Tuning a nanobody against a Caulobacter DUF7684 protein

The target, a DUF7684 domain-containing protein from Caulobacter: MSTLAYLHLPPGAPPATLPVAAPFKAVLVLETPADPVWRARVSTWLVDSGCLYAMTWGAGCEAWHDAIDDAFIAAHPAGLPDDDQLIMTTWHDDESLDEVADFAAHAAVHPSGDLADALVLHIADRPHEAAVLATFRTPRPAC

The starting binder, a nanobody of 113 residues: QVQLQESGGGLVQPGGSLRLSCAASGTIIAFSVMGWYRQAPGKERELVASISPFDITSYAESVEGRFTISRDNVKNTLYLQMNSLKPEDTAMYYCRDFNTSSWGQGTQVTVSS

Here is the predicted structure of the unmutated complex.
Amino acid sequence: MSTLAYLHLPPGAPPATLPVAAPFKAVLVLETPADPVWRARVSTWLVDSGCLYAMTWGAGCEAWHDAIDDAFIAAHPAGLPDDDQLIMTTWHDDESLDEVADFAAHAAVHPSGDLADALVLHIADRPHEAAVLATFRTPRPAC
Amino acid sequence: QVQLQESGGGLVQPGGSLRLSCAASGTIIAFSVMGWYRQAPGKERELVASISPFDITSYAESVEGRFTISRDNVKNTLYLQMNSLKPEDTAMYYCRDFNTSSWGQGTQVTVSS
Repeated sequence: MSTLAYLHLPPGAPPATLPVAAPFKAVLVLETPADPVWRARVSTWLVDSGCLYAMTWGAGCEAWHDAIDDAFIAAHPAGLPDDDQLIMTTWHDDESLDEVADFAAHAAVHPSGDLADALVLHIADRPHEAAVLATFRTPRPAC
Repeated sequence: QVQLQESGGGLVQPGGSLRLSCAASGTIIAFSVMGWYRQAPGKERELVASISPFDITSYAESVEGRFTISRDNVKNTLYLQMNSLKPEDTAMYYCRDFNTSSWGQGTQVTVSS
């Protein structure tokens, strides 16, 4: 059984209480541009909270991907940990959100094992939980 | 400039095999999550296989047991070995690098009944 949770975070807002247990994977659904300082703060928060696989999609997804990598490196000044504690990051340009949801469900595999807990982090001015989560409800194999 | 160049597609009979290649330049695929997508005419694009920098692989249910993703880090080339091919495997196949958000041009696989 996997847990799929939703968290809306308007740009500039302080990080909220996570609705998932560590370790988890995260899909960042990015609707609005974000200040680099705030992006770095959210990225640090994700890393410190136990995110081991981050997938970014939308506005500034490459910059968010890089910020999460930077936050992980900064959290390990004595050197990177073993593979089962390394964060994986991907960014998804030229893909639909449906394609990212399929990737998150089936391809986002980590050396630590199954990351059963998934967070959809919605960076947007307004929440849209039902519509966003509908995309992430388990893509069904056509076979 | 990241370039991904697929090859190895073609026409094959059901039950046949093909090996697709994706030669990469401008990126080091050993450090990337890589994948193979396919798209049949009139259908949505489907992720069929992926491989992580840690060699952890994943497959679509429709191809598991028949397709094998691999890479050669010396040649910087991604592969898809496709066995027991079926008419429903007919599609354009694309290579993808998820760490540079790059796509190949595609190579056609046609399984004639």

The site combines a target strand (M88 to W91), an acidic loop (D93 to E95), and a helix bearing F103, H106 and A107 that leads into another loop (V109 to P111). At the start, the binder's CDR3 loop lies along the strand and reaches the acidic loop, while its CDR2 loop covers the target's M88 and V109 to P111. Numbering is sequential along each chain and follows no antibody scheme. All structures and changes in binding here come from computation, not experiment.

Will the target be bound less tightly after S52L and F54Y in CDR2? Yes, far less tightly, the prediction says. In the starting design, our reference, S52 grazes the target's M88, and F54 rests against its D83, L86, M88 and P111. The mutant cannot be placed reliably. Added bulk may crowd this patch, but neither mutation can be blamed alone.

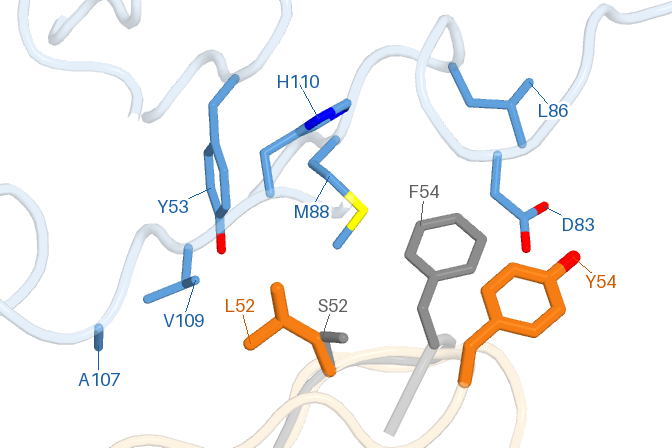
S52L and F54Y, laid onto the earlier pose near target M88, L86 and D83, with old side chains gray, new ones orange and target residues blue. These views use one predicted model apiece and draw its polar contacts as dashes; the description keeps to bonds found in a majority of the models.

Is the S58N mutant predicted to bind more strongly? No, it appears to bind more weakly. S58, in CDR2, hydrogen-bonds to the backbone of the target's H106. With asparagine, no dependable binding position emerges. The longer amide may fit less easily against the helix than a small hydroxyl does.

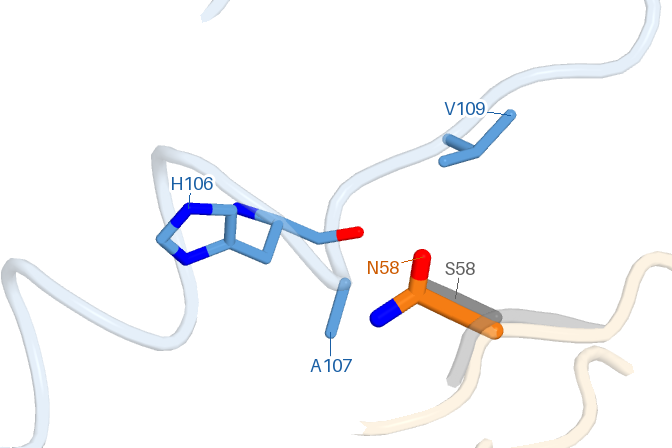
S58N beside target H106, A107 and V109.

Judge the S50F mutant: does binding drop? Yes, predicted binding drops sharply. S50, also in CDR2, only brushes the target's A107, and the mutant's placement is uncertain. A light contact need not mean spare room, and a phenyl ring probably does not fit here.

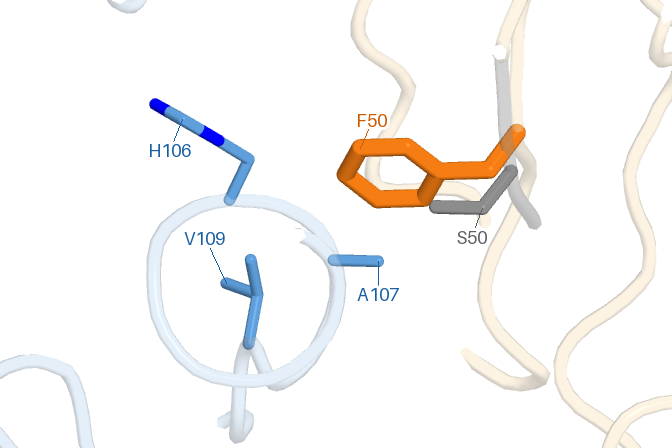
S50F beside target H106, A107 and V109.

Does T100N in CDR3 leave affinity unchanged? No, predicted affinity rises greatly. Both threonine and asparagine merely skim the target's W91, so direct contact does not explain the gain. However, the binder's neighboring N99 acquires a hydrogen bond to the target's H65, suggesting that the loop settles more favorably. This mutant becomes the reference.

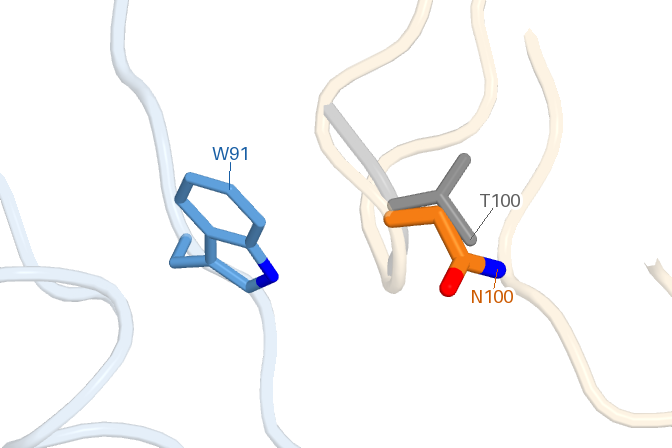
T100N beside target W91.

Would the S101F mutant be preferred over the reference? No, the reference is predicted to bind far better. S101, in CDR3, lies against the target's W91 and hydrogen-bonds to both the backbone and side chain of its D93. The mutant finds no convincing placement. Phenylalanine lacks the hydroxyl and brings a large nonpolar ring to an acidic loop, and either could hurt.

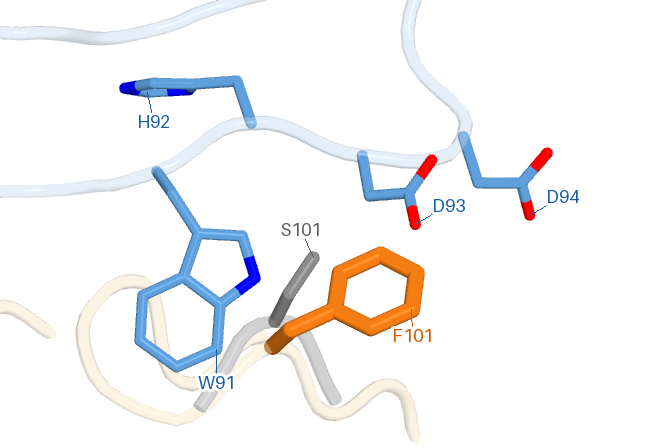
S101F beside target W91 to D94.

Will the target be held less tightly after I56Y and S58Y? Yes, modelled binding is much looser. In CDR2, Y56 keeps the isoleucine's contacts with the target's V109 and P111. Y58 leans on the target's H106 and A107 but gives up the hydrogen bond to the H106 backbone, and binder V33 loses contact with target F103. The rings may shift how the binder sits, though their effects cannot be separated.

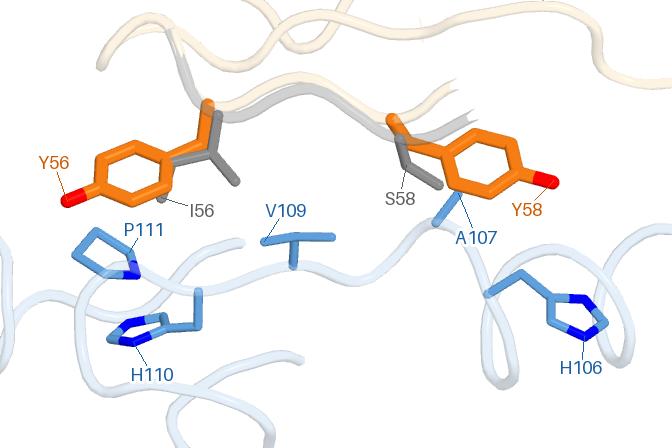
I56Y and S58Y beside target H106, A107, V109 and P111.

Is the mutant with F54L and N100H predicted to bind more strongly? No, it appears far weaker. L54 meets the same target residues as F54 (D83, L86, M88 and P111), and H100, like N100, just grazes the target's W91. The contacts do not explain the loss, which could come from either mutation or both.

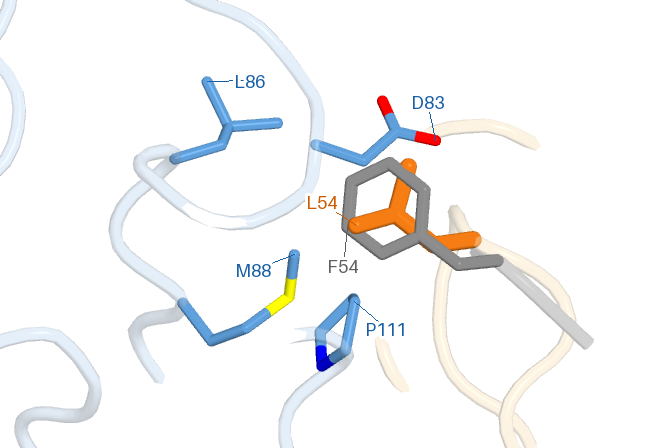
F54L among target D83, L86, M88 and P111.

Consider R96W in CDR3: does binding drop? Yes, computed binding falls steeply. R96 forms a salt bridge with the target's E95 and a hydrogen bond to the backbone of its D93. With tryptophan, the binder has no reliable position. A rigid, uncharged ring is probably a poor substitute for a flexible cation beside this acidic loop.

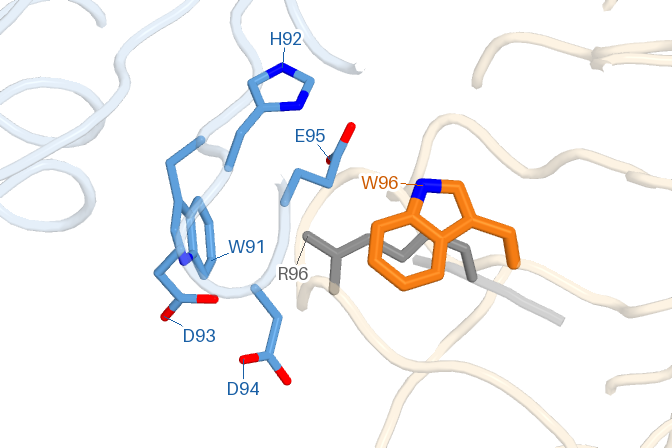
R96W beside target W91 to E95.

Do I28D and I56Q leave affinity where it was? No, predicted affinity increases. Position 28, in CDR1, makes no lasting target contact before or after. Q56 keeps the contacts with the target's V109 and P111, adds one with its H110, and hydrogen-bonds to that residue's backbone. Binder R96 meanwhile loses its bond to the backbone of target D93. The glutamine amide is a plausible source of the gain, but it is not tested alone. Both mutations join T100N in the reference.

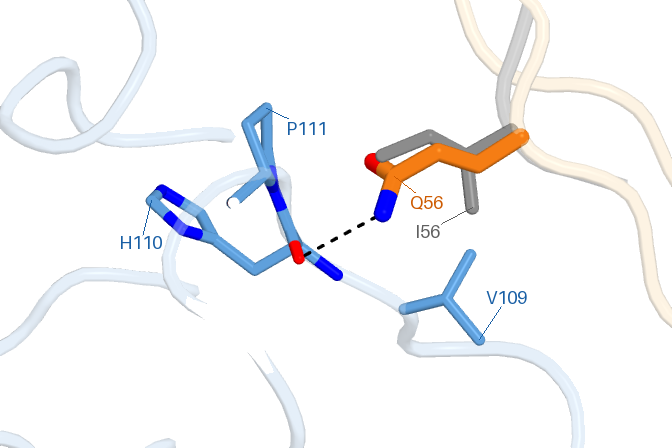
I56Q beside target V109, H110 and P111.

Would the R96S mutant be preferred for engaging the target? No, the reference is expected to bind better. The salt bridge to the target's E95 disappears, S96 makes no persistent contact, and the binder sits differently. Serine is short and neutral, so the shift suggests that the charge pair helps hold the binder in place.

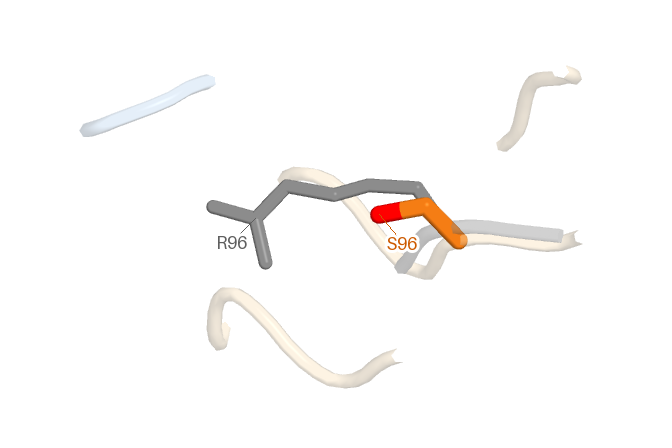
R96S, with the old binder laid onto the new pose and no target residue close enough to draw.

Will the target be bound less tightly after S52N? No, more tightly, by prediction. Where serine only brushes the target's M88, asparagine settles against it and hydrogen-bonds to the backbone of target V109. Its short amide seems able to reach both, apparently outweighing the loss of the bond from binder S58 to the backbone of target H106. S52N is added to the reference.

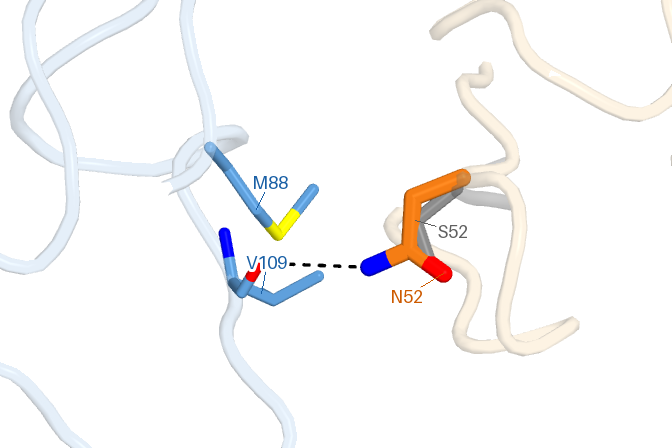
S52N beside target M88 and V109.

Is the mutant with N52Q and R96Q predicted to bind more strongly? No, it appears weaker. The longer Q52 trades the target's M88 contact and V109 backbone bond for hydrogen bonds to its Y53 and the backbone of its A107, while lying against Y53 and V109. Q96 hydrogen-bonds to target E95 but cannot form a salt bridge. Binder Q56 loses its contact with target V109 and its bond to target H110, although binder L47, P53 and S58 regain contacts. The lost charge, the rearranged CDR2 contacts or both could be responsible.

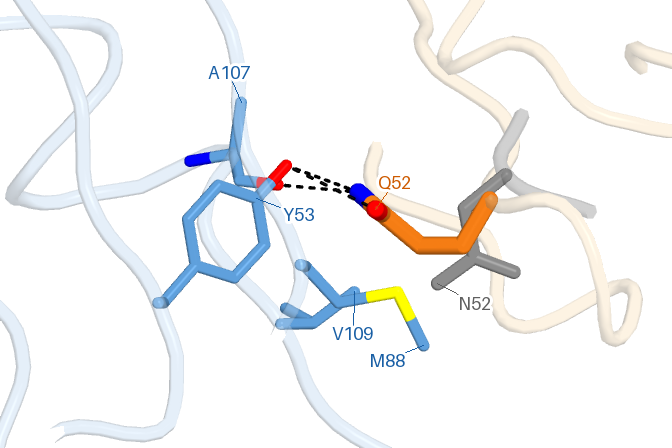
N52Q among target Y53, M88, A107 and V109.

Judge the S58A mutant: does binding drop? No, predicted binding holds about steady. Both side chains touch the target's H106 and A107 only lightly, and binder E61 picks up a contact with target A142. S58 has already lost its hydrogen bond in this reference, which may be why its hydroxyl is dispensable. The reference keeps serine.

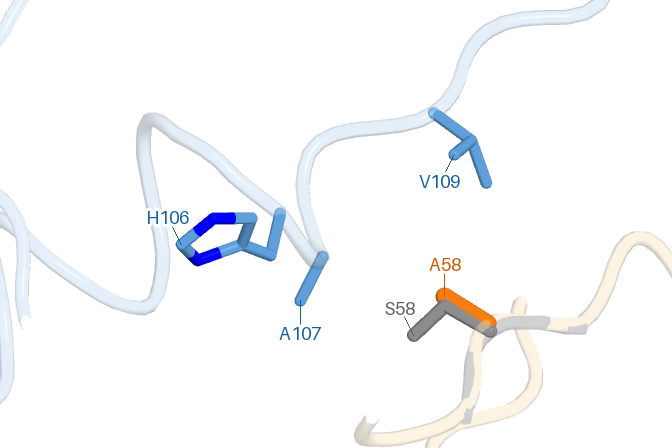
S58A beside target H106, A107 and V109.

Does F98V in CDR3 leave affinity intact? No, predicted affinity drops greatly. F98 nestles against the target's T90, H92 and F103, and its backbone pairs with that of target W91. Valine keeps the T90 and F103 contacts but loses H92 and the pairing. Hydrogen bonds from binder Y37 to target E95 and from binder N99 to target H65 also vanish. The ring therefore seems to position its surroundings as well as fill space.

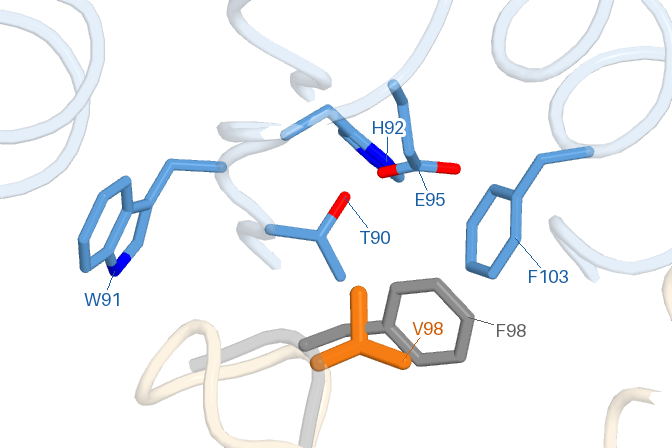
F98V among target T90, W91, H92 and F103.

Would the mutant with N52K and F98M be preferred over the reference? No, the reference binds far better in the prediction. Lysine puts a long, charged chain where N52 meets the target's M88 and V109, and flexible methionine replaces the ring against its T90, H92 and F103. The mutant cannot be positioned with confidence, and each mutation's share of the loss is unknown.

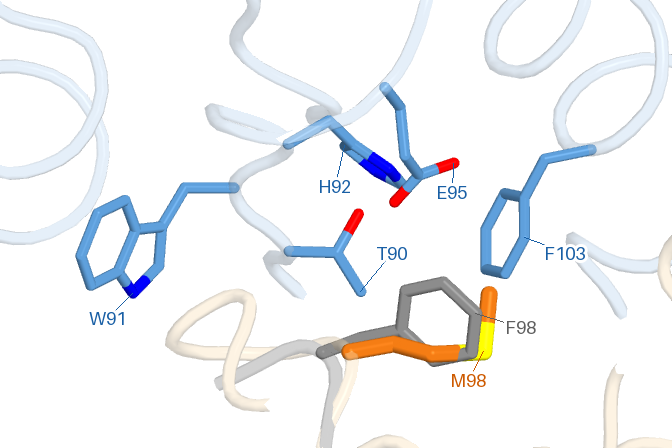
F98M, laid onto the earlier pose near target T90, W91, H92 and F103.

The best design overall carries I28D, S52N, I56Q and T100N. It is predicted to bind far better than the start, and its interface is modelled with confidence.

Its sequence: QVQLQESGGGLVQPGGSLRLSCAASGTDIAFSVMGWYRQAPGKERELVASINPFDQTSYAESVEGRFTISRDNVKNTLYLQMNSLKPEDTAMYYCRDFNNSSWGQGTQVTVSS

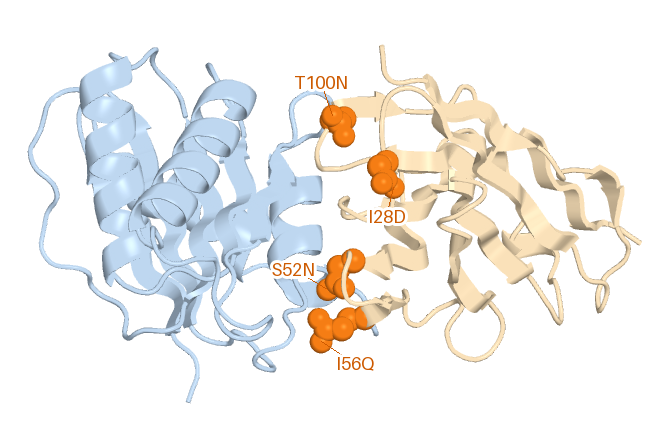
The final complex, with the target pale blue, the binder pale orange and the side chains that differ from the start as orange spheres.

For this target, the predictions favor a CDR3 that pairs with the strand and complements the acidic loop. That means an aromatic F98 against the target's T90, H92 and F103, a positive R96 at its E95, and a small, polar S101 at its D93. Asparagine is favored at binder position 100, perhaps because it helps N99 reach the target's H65. From the framework, Y37 and R45 add polar links to the target's E95 and E99, respectively.

In CDR2, the predictions favor amides that reach the backbone of the target's V109 and H110, namely N52 and, with less certainty, Q56. F54 stays over the target's L86, M88 and P111, though its replacements are tested only alongside other mutations. Small side chains suit binder positions 50 and 58. The changes to avoid, by these predictions, are large rings at 50 or 101, paired tyrosines at 56 and 58, loss of the charge at 96, and a smaller side chain in place of the ring at 98.